Designing a nanobody against a subtilisin inhibitor-like protein

A tryptophan, with its broad indole ring, sits on one strand of the binding site considered here. The target is a subtilisin inhibitor-like protein from Antricoccus suffuscus, possibly a single domain of it, and the binder is a nanobody.

Target sequence: MYPTVHIDHFQSPSGNLACMIIDDGSAPSSVRCDVLSHTFTPPQEPPGGCGATGFGSSIALAPGVPARFICAGDTVADPSLPVLAYGTTSVVGTFSCDSKEDGIVCADLGSGHWFRIAKASYSLN

Starting nanobody: DVQLVESGGGLVQPGGSLRLSCAASESISDIHWMAWYRQGPGEQRELVAVIVNESITNYADSVKGRFTISRDNAKNMVYLLMSNLRPEDTAVYYCNRLGEDPWGQGTQVTVSS

Residues are numbered sequentially along each chain, not by an antibody convention. Every structure and every change in binding described here is computed, not measured.

In the starting model, binder Trp33 of CDR1 lies across the target's strands and hydrogen-bonds to target Ser96. CDR2 meets the target's N-terminus and its Leu109 loop, while CDR3 rests against the tryptophan, target Trp114. Each variant is made from the best design so far, the incumbent, and compared with it.

1. I56W is strongly disfavored by the calculation. Binder Ile56, in CDR2, rests against target Thr4, and with tryptophan there the model finds no reliable binding arrangement. The indole is probably too bulky for this spot. The starting design remains the incumbent.

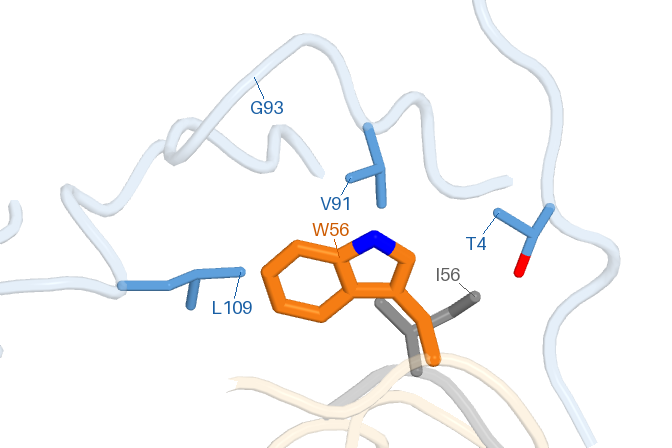
I56W near target Thr4, Val91 and Leu109, with the old side chain gray, the new one orange and target residues blue. In every panel, a dashed line is a polar contact in that particular model; the discussion ignores those that don't recur across predictions.

2. H32K/I56G scores far below the incumbent and is dropped. Binder His32, in CDR1, touches target Tyr2 and hydrogen-bonds to target Asp98. Lysine might seem a natural partner for that carboxylate, but the variant has no dependable placement. Glycine also removes the side chain that meets target Thr4, so either replacement could be responsible.

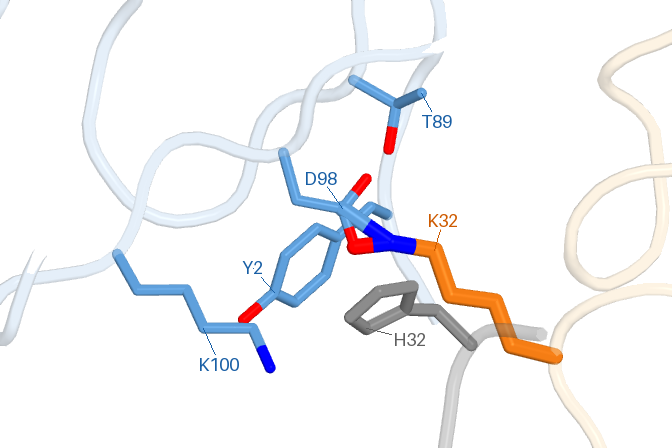
H32K beside target Tyr2, Asp98 and Lys100.

3. H32D/G99F is much less likely to bind, by the model, and is discarded. Aspartate brings a negative charge toward target Asp98, while phenylalanine adds a large ring to CDR3, where glycine only grazes target Asn125. Repulsion and crowding are both plausible, but no trustworthy complex emerges to distinguish them.

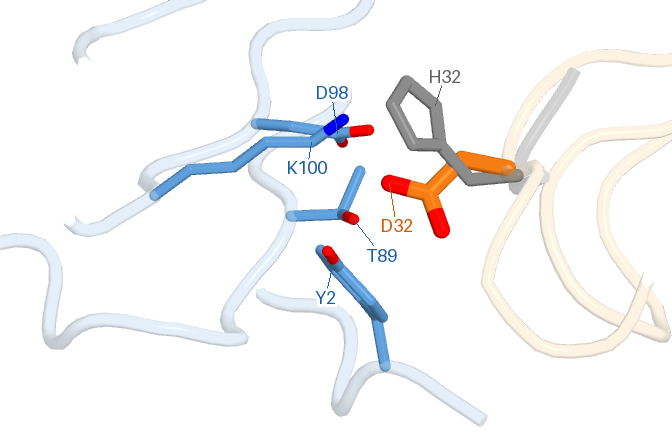
H32D laid onto the earlier design's pose, near target Tyr2 and Asp98.

4. N58Y/L98M is predicted to impair binding. Binder Asn58 lies against target Leu109 and hydrogen-bonds to its backbone, a bond that a longer tyrosine is unlikely to reproduce. Binder Leu98 contacts target Gly112 and Trp114, and methionine keeps its nonpolar character but is more flexible. The variant's position is uncertain, and the incumbent stands.

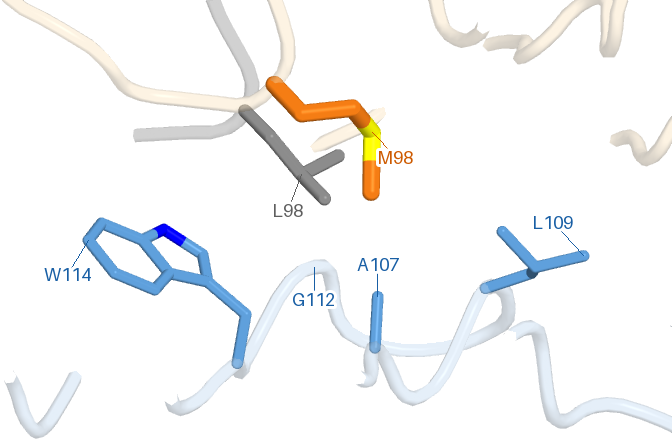
L98M among target Ala107, Gly112 and Trp114.

5. N53W/I56V falls far below the incumbent in the calculation. Binder Asn53 touches target Tyr2 and hydrogen-bonds to target Thr89, so tryptophan substitutes a bulky ring for a small polar partner. Valine shortens the side chain facing target Thr4. With no settled arrangement to inspect, neither can be singled out, and neither is kept.

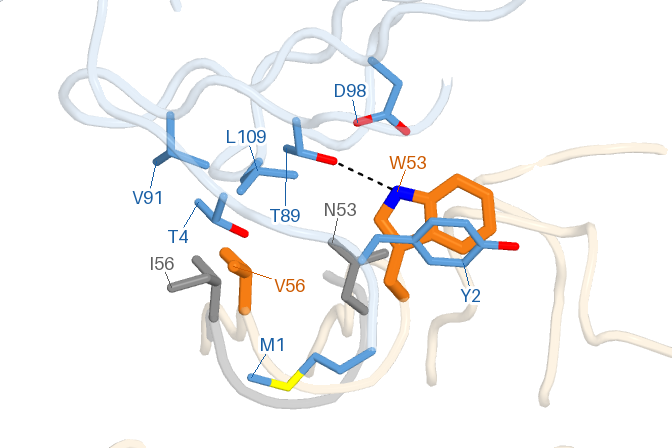
N53W/I56V near target Tyr2, Thr4 and Thr89.

6. For V50N/L98A, the model predicts a large loss of binding. Asparagine puts a polar group where binder Val50 brushes target Leu109, and alanine removes most of the side chain that meets target Gly112 and Trp114. Lost nonpolar contact may explain why the nanobody cannot be placed reliably. The incumbent is unchanged.

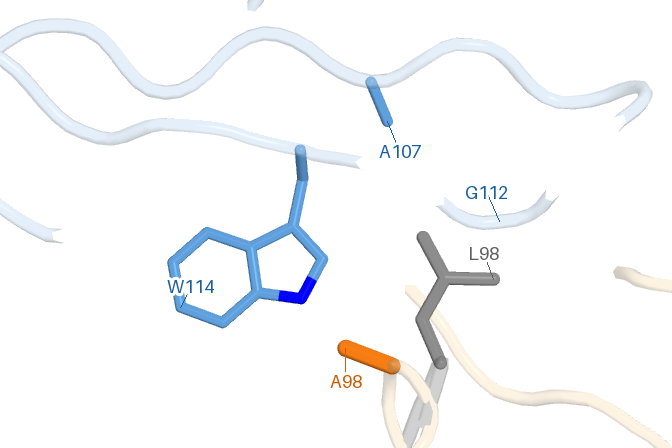
L98A laid onto the earlier design's pose, beside target Ala107, Gly112 and Trp114.

7. E54T/E100D is disfavored by the calculation and set aside. Binder Glu54 only skims target Met1, whereas binder Glu100 lies against target Trp114. Aspartate may bring the charge closer to the loop while offering less carbon to the ring, but the variant's placement is too uncertain to confirm this or to clear threonine.

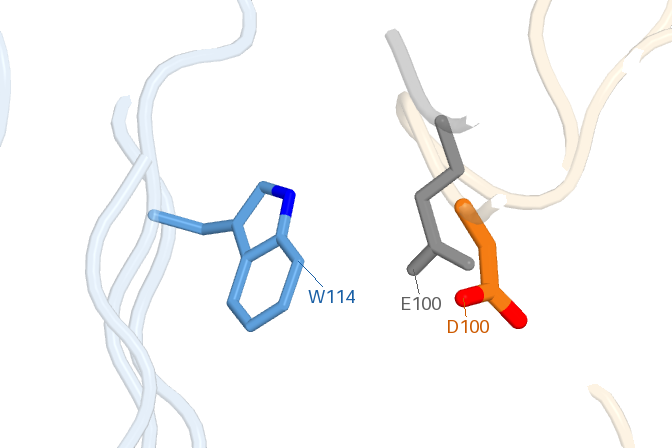
E100D next to target Trp114.

8. E54D scores about level with the incumbent, which is retained. The shorter aspartate makes fuller contact with target Met1 than glutamate does. That contact, at the very end of the target chain, appears to add little.

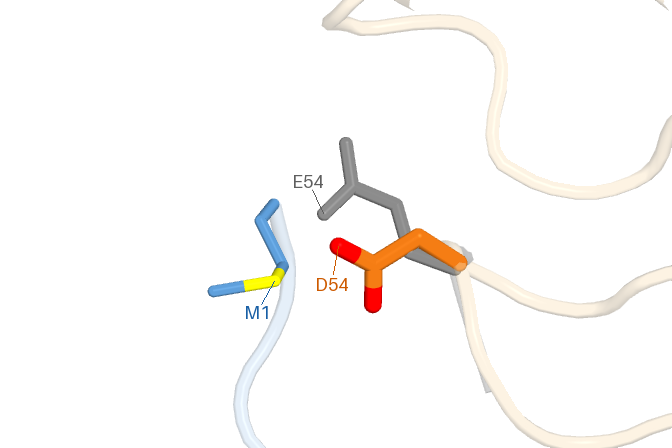
E54D next to target Met1.

9. G99V/E100P is strongly favored by the calculation and becomes the incumbent. Binder Val99 now lies against target Trp114, while Pro100 touches the ring only lightly and binder Leu98 loses its packing against it. Binder His32 gains contacts with target Thr88 and Thr89 and a hydrogen bond to the backbone of target Gly87. A stiffer, less charged CDR3 may suit the indole, although the two replacements share the credit.

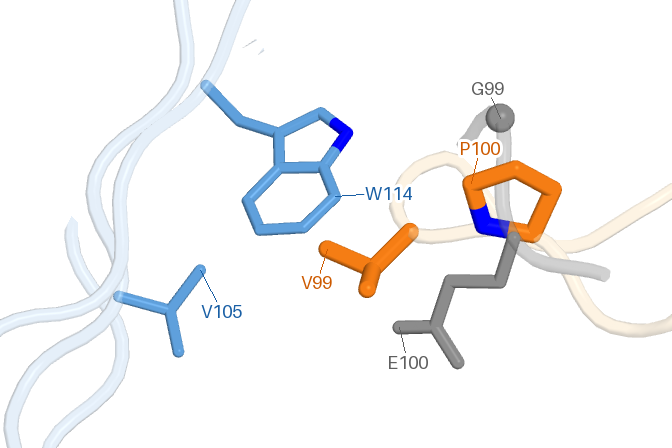
G99V/E100P near target Val105 and Trp114, with the old binder laid onto the new pose.

10. L98I/V99P is more likely to bind, by the model, and takes over as incumbent. Binder Ile98 reaches target Trp114, where leucine was contacting target Gly112. Binder Pro99 keeps the indole contact and adds target Val105, and binder His32 gains a hydrogen bond to target Thr89. Together, a branched side chain and consecutive prolines plausibly hold CDR3 in a shape that fits this nonpolar patch.

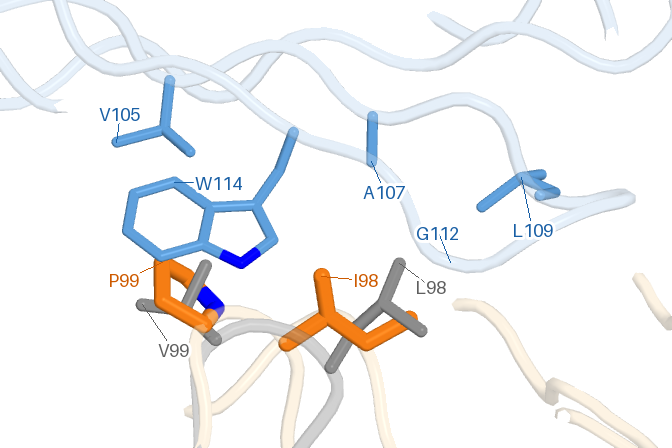
L98I/V99P against target Val105, Gly112 and Trp114.

11. V50S/I98L scores far below the incumbent and is not adopted. Binder Val50 now sits against target Leu109, which a small polar serine would cover poorly. The return to leucine also alters the side chain meeting target Trp114. No convincing complex results, and since leucine is tolerated in earlier designs, serine is a reasonable but unproven suspect.

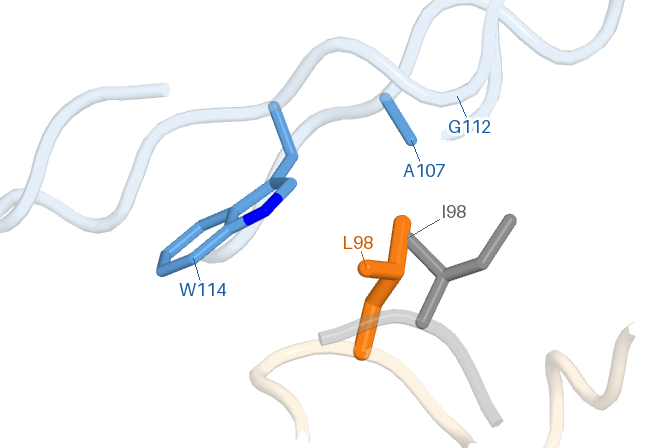
I98L beside target Ala107, Gly112 and Trp114.

12. S29D leaves predicted binding essentially unchanged. Binder Ser29, in CDR1, has no consistent contact with the target. Aspartate grazes target Tyr2, and neighboring binder Asp30 comes to rest against that ring. These peripheral contacts seem to matter little, and the incumbent stays.

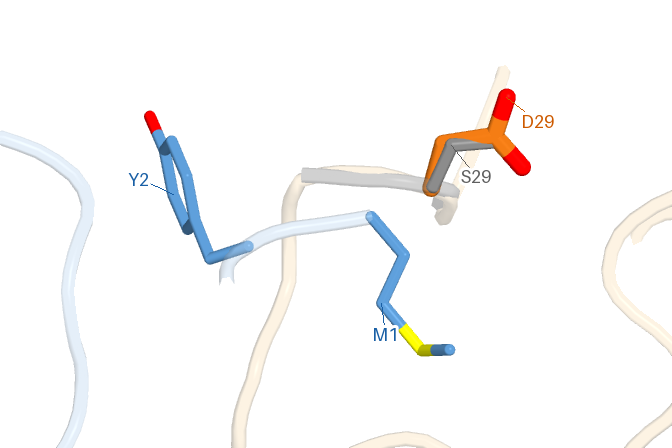
S29D near target Met1 and Tyr2.

13. S29N/N53I is predicted to impair binding severely and is rejected. Binder Asn29, like serine, makes no lasting contact. Binder Ile53 touches target Tyr2 but cannot form the hydrogen bond that Asn53 makes to target Thr4 in the incumbent. Binder His32 also loses its bond to the backbone of target Gly87 and its packing against target Thr89. Position 53 is the likelier cause, though it is not tested alone.

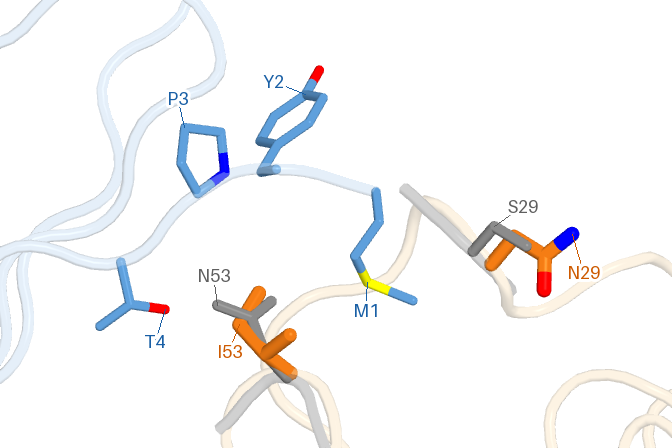
S29N/N53I near target Met1, Tyr2 and Thr4.

14. H32P is predicted to improve binding and becomes the incumbent. Histidine's hydrogen bonds to target Gly87, Thr89 and Asp98 disappear, and proline instead nestles against target Tyr2 and Asp98. Binder Asn53 regains its bond to target Thr89, while binder Trp33 loses contact with target Cys106. This replacement earns the credit alone, perhaps because a compact, rigid ring steadies CDR1 and leaves room for Asn53.

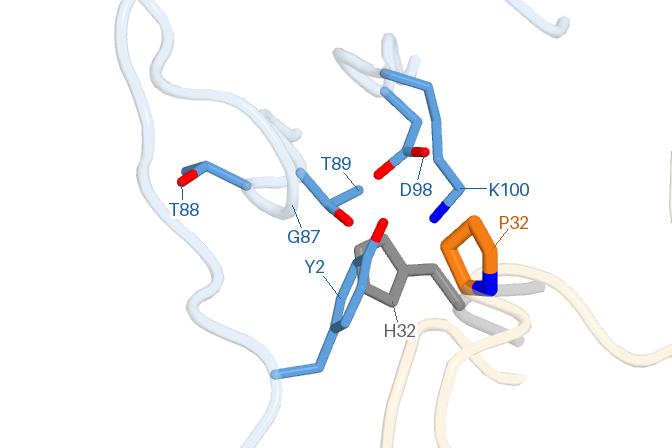
H32P among target Tyr2, Gly87, Thr89 and Asp98.

15. The calculation strongly disfavors V52A/N58H, so the incumbent holds. Binder Val52 bridges target Val91 and Leu109, and alanine is probably too short to do so. Histidine may also misalign the hydrogen bond from binder position 58 to the backbone of target Leu109. The model reaches no firm arrangement, leaving the blame undivided.

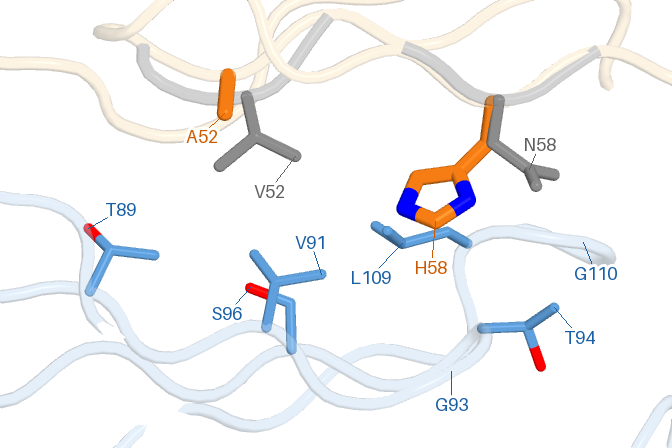
V52A/N58H laid onto the earlier design's pose, near target Val91, Leu109 and Gly110.

16. S29Y/V52Y is far less likely to bind, by the model, and is not carried forward. Binder Ser29 only brushes target Tyr2, whereas Val52 is fitted against target Val91 and Leu109. A tyrosine there could crowd the interface, but the variant has no reliable placement in which to check this.

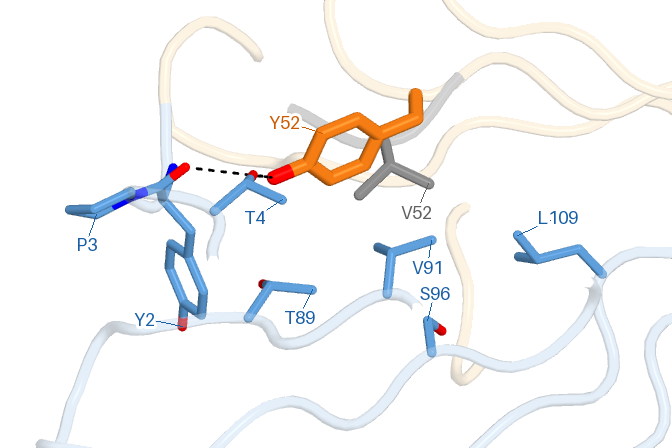
V52Y near target Val91, Ser96 and Leu109.

The best design overall is variant 14, which carries H32P/L98I/G99P/E100P relative to the start. It scores far above the starting nanobody, and its interface is predicted with confidence.

Final nanobody: DVQLVESGGGLVQPGGSLRLSCAASESISDIPWMAWYRQGPGEQRELVAVIVNESITNYADSVKGRFTISRDNAKNMVYLLMSNLRPEDTAVYYCNRIPPDPWGQGTQVTVSS

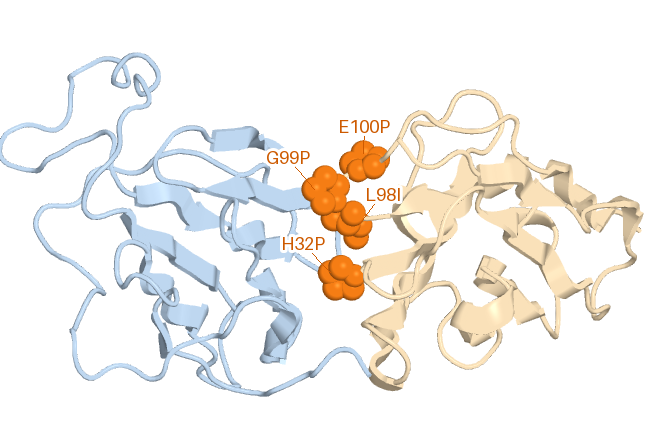
The final complex, with the target pale blue, the binder pale orange and side chains that differ from the start as orange spheres.

For this target, the predictions favor a rigid, nonpolar CDR3, with binder Ile98, Pro99 and Pro100 against target Trp114 and Pro99 also reaching target Val105. In CDR1 they favor proline at position 32, facing target Tyr2 and Asp98. Beside it, binder Trp33 spans the strands and hydrogen-bonds to target Ser96, although no variant tests its importance.

In CDR2, the favored design keeps Val50, Val52 and Ile56 as medium-sized nonpolar partners for target Val91 and Leu109, with binder framework Leu47 covering target Gly110 and Ser111. It also keeps small amides for hydrogen bonding: binder Asn53 to target Thr4 and Thr89, and binder Asn58 to the backbone of target Leu109. Aspartate at binder position 29 or 54 makes little predicted difference.

The predictions disfavor variants with large aromatic side chains at binder positions 52, 53, 56, 58 or 99, polar ones at 50, charged ones at 32, or shortened ones at 52, 56 or 98. Of these, only tryptophan at 56 is tested alone, so the other cautions rest on paired replacements.